# Mutations in a nanobody designed against ribosomal protein uL23

The target was uL23, a protein of the large ribosomal subunit, here from Planctomycetota. The site comprised a largely nonpolar surface formed by a strand near the N-terminus, helical segments and the C-terminal loop.

Target sequence: MEPTHVIKMPIVTEKVTAAGDSNQYAFHVDQRATKTDVKKAVEAIYGVKVVDVRTQVRRERDRTYKHGKVQGKTWKRAMVRVAAGQKIELF

Starting nanobody sequence: EVQLVESGGGLVKPGGSLRLSCAASGFISSLNLEAWFRQAPGKEREFVSAIVKRGFAFYVDSVKGRFTISRDNAKNSLYLQMNSLRAEDTAVYYCAAAKGIYMYESYFAYWGQGTLVTVSS

Numbering runs sequentially along each chain, without an antibody scheme. Initially, the binder's CDR2 loop lay against target Pro3, Thr4, Ile7 and Ala44 through Gly47, while CDR3 covered Met9 through Val12, Tyr46 and Ile88 through Phe91. All structures and binding effects described here were computed predictions, not measurements.

## Ile101Asn

Predicted affinity decreased from the starting design with Ile101Asn in CDR3. Isoleucine had nestled among target Pro10, Tyr46, Ile88 and Leu90, with main-chain hydrogen bonds to Glu89 and Leu90. The variant could not be placed reliably, but a polar amide probably suited these nonpolar neighbours poorly.

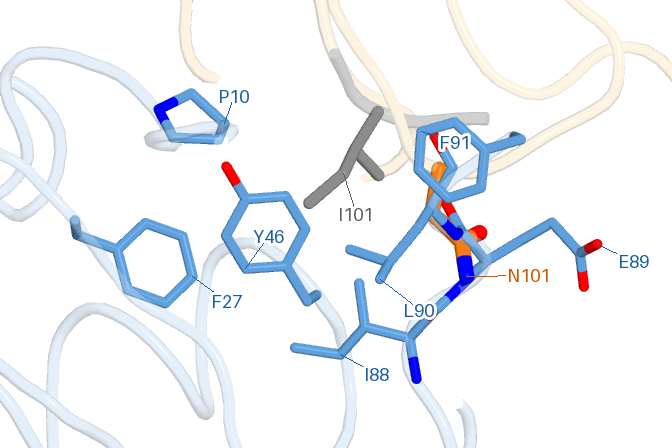
Ile101Asn overlaid on the earlier pose, with the old side chain gray, the new one orange and target residues, including Pro10, Tyr46 and Leu90, blue. Throughout, dashed lines are the polar contacts of just the one model drawn; the text counts only contacts that most of the models share.

## Asn32His

Asn32His in CDR1 also lowered predicted affinity, leaving the start as the running best. Asparagine had only grazed target Glu89, and the variant's position was uncertain, so the contacts did not explain the loss.

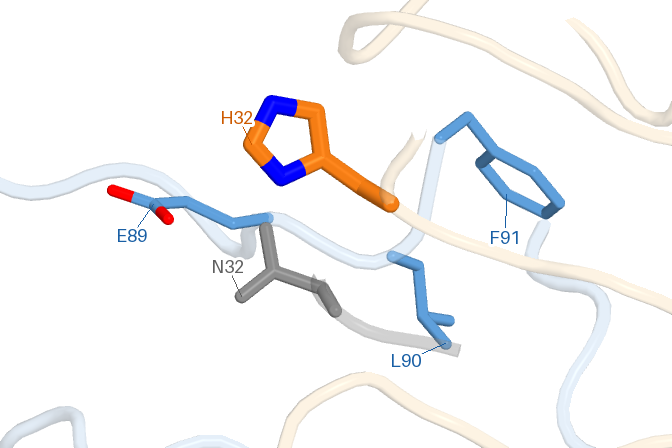
Asn32His with target Glu89, Leu90 and Phe91.

## Phe58Tyr

Phe58Tyr in CDR2 increased predicted affinity and was carried forward. Phenylalanine had rested against target Ile7 and Ile45, whereas tyrosine met Thr4 and hydrogen-bonded to the backbone of Ile7. The added hydroxyl plausibly provided a polar anchor while the ring remained available for packing.

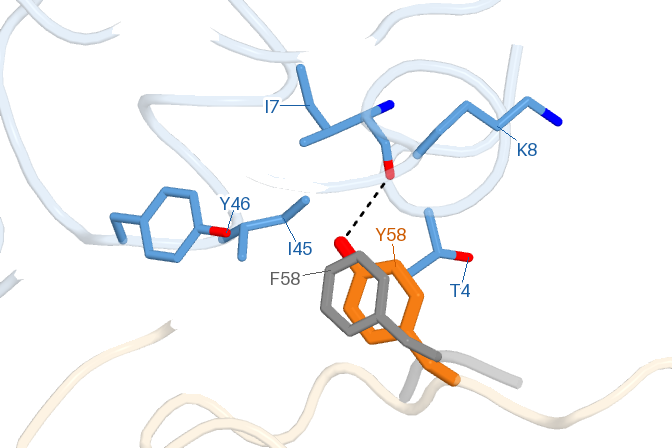
Phe58Tyr with target Thr4, Ile7, Lys8 and Ile45.

## Tyr107Arg

With Tyr107Arg in CDR3, predicted affinity fell far below the new running best. Tyrosine had leaned against target Phe91, and no dependable arrangement emerged for the variant. A flexible, charged side chain was probably a poor substitute for contact between aromatic rings.

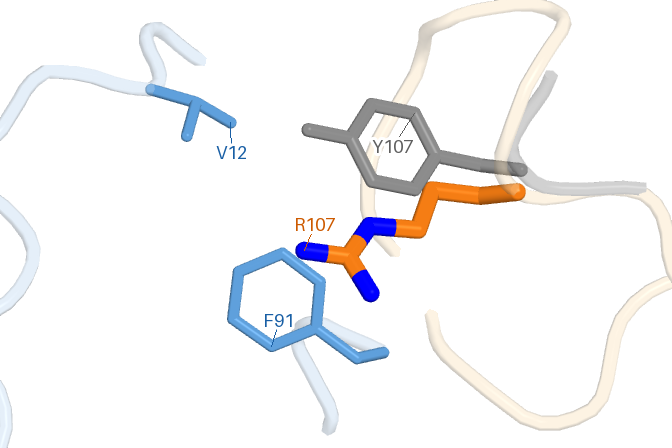
Tyr107Arg overlaid on the earlier pose, with target Val12 and Phe91.

## Ala57Tyr

Ala57Tyr in CDR2 caused a large decrease in predicted affinity. Alanine had made only marginal contact with target Thr4, and the variant's placement was unclear. A bulky ring may have disturbed the loop between binder Phe56 and Tyr58, both of which touched the target.

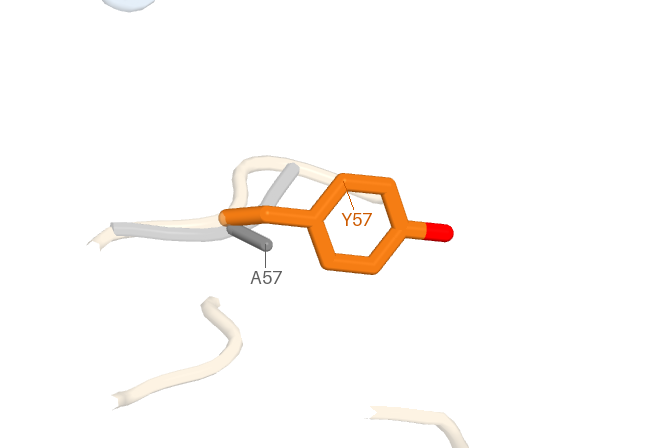
Ala57Tyr overlaid on the earlier pose, with no target residue close enough to draw.

## Phe56Val

Predicted affinity dropped sharply with Phe56Val in CDR2. The phenyl ring had bridged target Pro3 and Thr4 in one helical segment and Ala44 and Ile45 in another. Valine gave no trustworthy pose and, although nonpolar, was probably too short to span them.

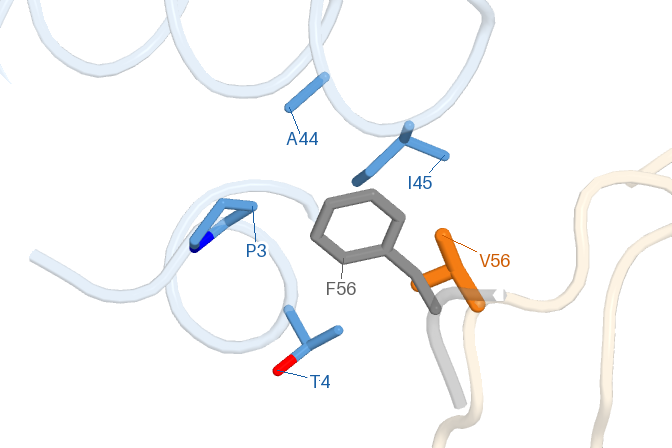
Phe56Val with target Pro3, Thr4, Ala44 and Ile45.

## Phe56Asp

Phe56Asp likewise decreased predicted affinity greatly. The new contacts were uncertain, but aspartate removed the bridging ring and brought a negative charge to a patch with no positive partner. Burying such a charge usually costs favorable interactions with water.

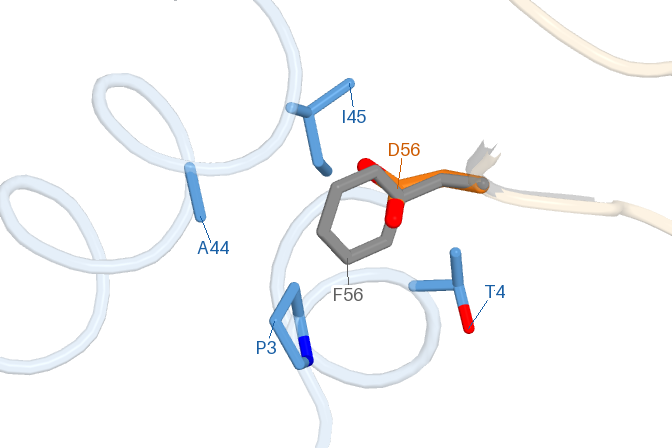
Phe56Asp overlaid on the earlier pose, with target Pro3, Thr4, Ala44 and Ile45.

## Phe56Ile

A large decrease in predicted affinity also followed Phe56Ile, and the complex was not modelled with confidence. Because isoleucine is strongly hydrophobic, this suggested that the target's helical patch needed the reach or flat shape of phenylalanine as well as its nonpolar character.

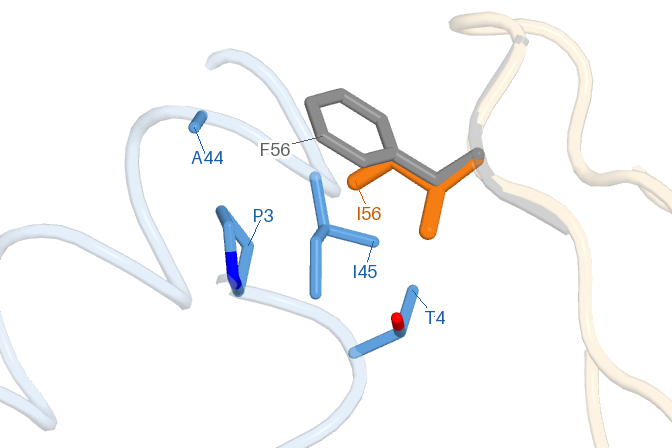
Phe56Ile overlaid on the earlier pose, with target Pro3, Thr4, Ala44 and Ile45.

## Tyr102Met

Tyr102Met in CDR3 raised predicted affinity and joined Phe58Tyr in the running best. Tyrosine had contacted target Pro10, Ile11, Val12 and Leu90 and hydrogen-bonded to the Ile11 backbone. Methionine lost that bond but kept the packing, adding contact with Phe91 and a main-chain hydrogen bond with Leu90. Its flexibility may have let the loop settle better between the target's strand and C-terminus.

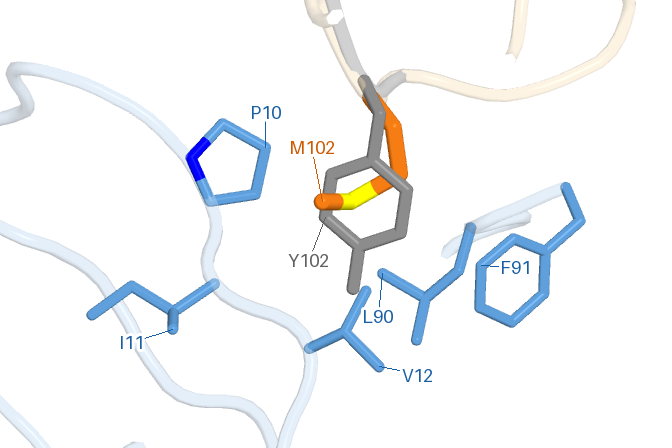
Tyr102Met with target Pro10, Ile11, Val12, Leu90 and Phe91.

## Ala57Leu

Against this running best, Ala57Leu decreased predicted affinity steeply. Alanine's glancing contact with target Thr4 offered little explanation, and leucine could not be located reliably. Together with the tyrosine variant, the result suggested limited tolerance for bulk here.

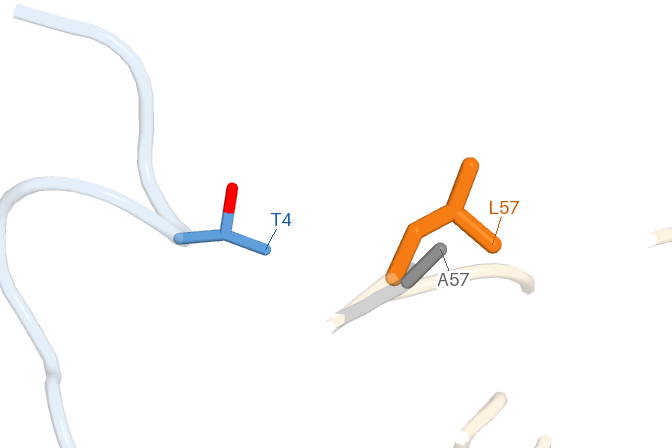
Ala57Leu overlaid on the earlier pose, with target Thr4.

## Asn32Ser

Asn32Ser produced a large decrease in predicted affinity. Asparagine still only brushed target Glu89, and the variant's geometry was unresolved. Since both larger and smaller replacements fared worse, asparagine may have supported the binder's own loop structure, though the contacts did not establish this.

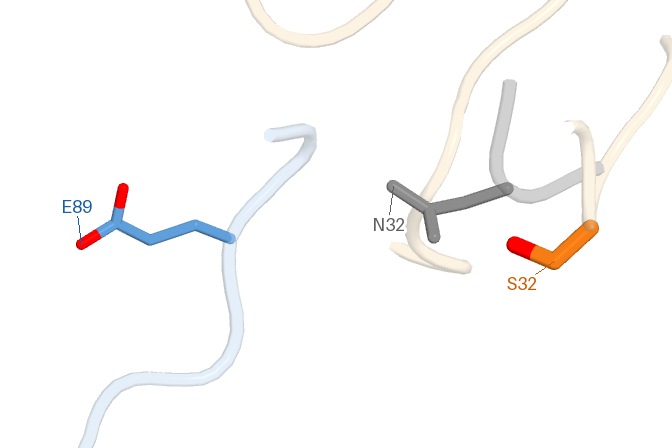
Asn32Ser with target Glu89.

## Arg54Met

Predicted affinity was much lower with Arg54Met in CDR2. Arginine had lain along target Ile45, Tyr46 and Gly47 and hydrogen-bonded to the backbone of Ala44, near a helix end. The variant had no convincing placement. Methionine's side chain cannot donate a hydrogen bond, which probably contributed to the loss.

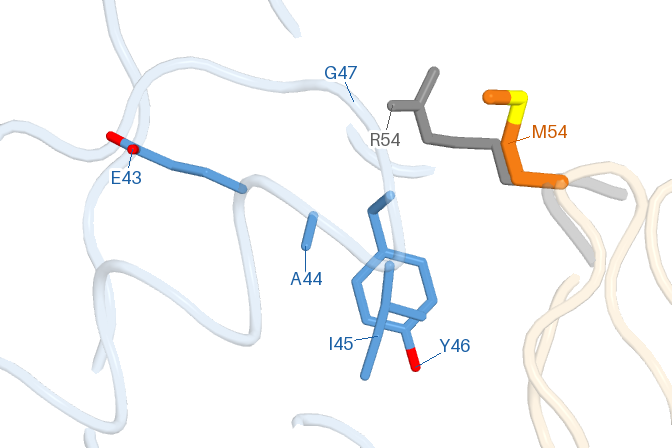
Arg54Met overlaid on the earlier pose, with target Glu43 through Gly47.

## Phe56Trp

Phe56Trp strongly decreased predicted affinity and left the binding geometry in doubt. Aromatic character alone was therefore insufficient. The larger indole may not have fitted where phenylalanine had lain between target Pro3 and Ile45.

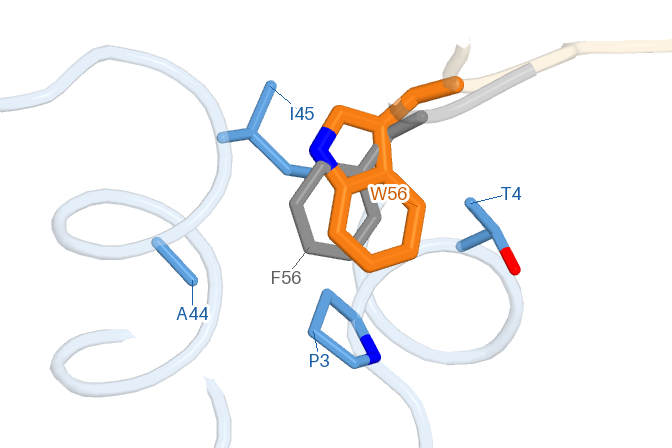
Phe56Trp with target Pro3, Thr4, Ala44 and Ile45.

## Lys99Met

Lys99Met in CDR3 brought a steep fall in predicted affinity. Lysine had only skimmed target Glu89 and Phe91, and the variant yielded no reliable contacts. Losing a charge attraction to Glu89 was one possible cause, but such light contact left the reason open.

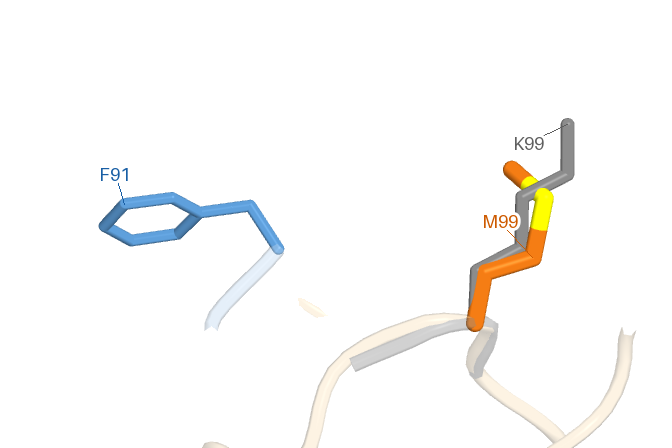
Lys99Met overlaid on the earlier pose, with target Phe91.

## Met102Arg

Predicted affinity decreased greatly with Met102Arg, so methionine stayed. It had been surrounded by nonpolar target residues Pro10, Ile11, Val12, Leu90 and Phe91. Arginine's placement was uncertain, but its charge probably suited this surface less than either uncharged tyrosine or methionine did.

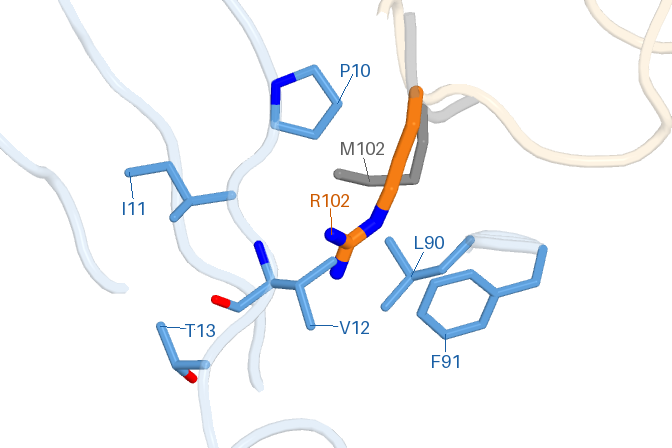
Met102Arg overlaid on the earlier pose, with target Pro10 through Thr13, Leu90 and Phe91.

## Ser106Arg

Ser106Arg in CDR3 increased predicted affinity and was kept in the running best. Neither serine nor arginine touched the target consistently, so direct contacts did not explain the gain. An effect on loop shape or overall charge remained conjecture.

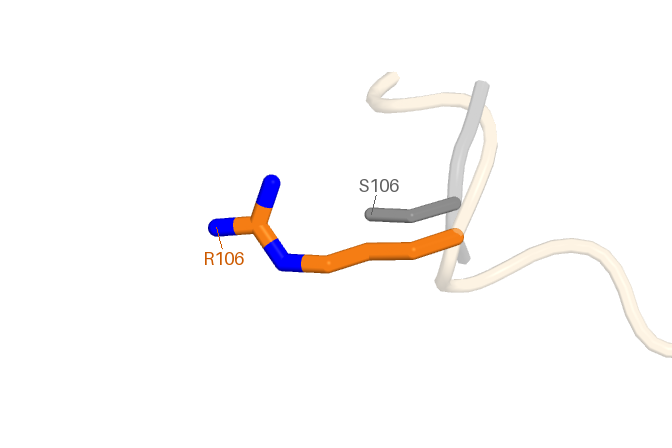
Ser106Arg, with no target residue close enough to draw.

## Ile101Leu

Ile101Leu lowered predicted affinity sharply. Leucine kept the main-chain hydrogen bonds to target Glu89 and Leu90 and lay against Tyr46 and Glu89, but lost isoleucine's packing with Pro10, Ile88 and Leu90. Binder Val52 also lost contact with target Ile45. Moving a branch along the side chain apparently spoiled the fit both locally and in CDR2.

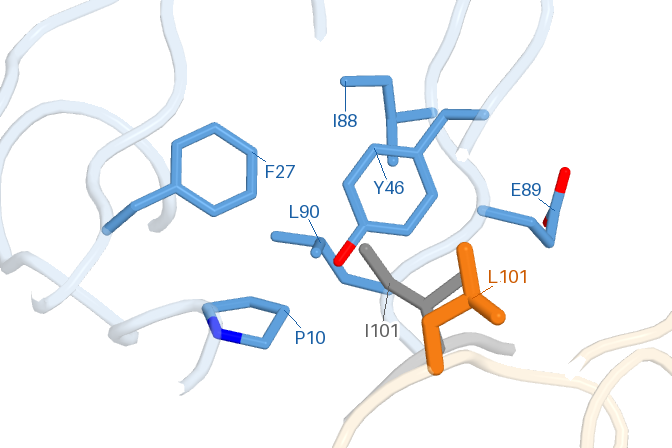
Ile101Leu with target Pro10, Tyr46, Ile88, Glu89 and Leu90.

## The final design and what the target favored

The best design combined Phe58Tyr, Tyr102Met and Ser106Arg. Its predicted affinity was far higher than that of the start, and its interface was modelled with moderate confidence.

Final nanobody sequence: EVQLVESGGGLVKPGGSLRLSCAASGFISSLNLEAWFRQAPGKEREFVSAIVKRGFAYYVDSVKGRFTISRDNAKNSLYLQMNSLRAEDTAVYYCAAAKGIMMYERYFAYWGQGTLVTVSS

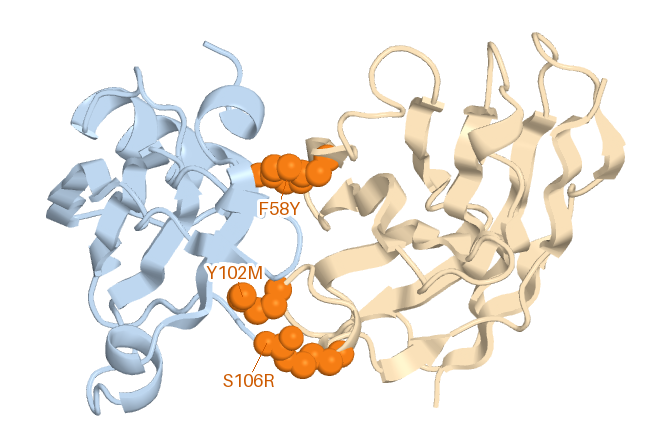
The final complex, with the target pale blue, the binder pale orange and the side chains that differ from the start as orange spheres.

In CDR3, the predictions favored well-fitted nonpolar side chains. Binder Ile101 sat among target Pro10, Tyr46, Ile88 and Leu90, flexible Met102 linked the target's strand and C-terminal loop, and both formed main-chain hydrogen bonds with that loop. Aromatic Tyr107 met target Phe91.

In CDR2, they favored a long hydrogen-bond donor at Arg54, a phenyl ring at Phe56 and a hydroxyl-bearing ring at Tyr58, with the polar groups engaging the target's backbone. Binder Val52, along with Met103 and Tyr104 in CDR3, also touched the target but was not varied.

Away from the main contacts, the predictions preferred binder Asn32, a small Ala57, Lys99 and Arg106, for uncertain reasons. They argued against charge at binder positions 56, 102 and 107, polarity at 101 and bulk at 57. Even hydrophobic replacements at 56 and 101 lowered predicted affinity, suggesting that this surface required matching shape as well as matching chemistry.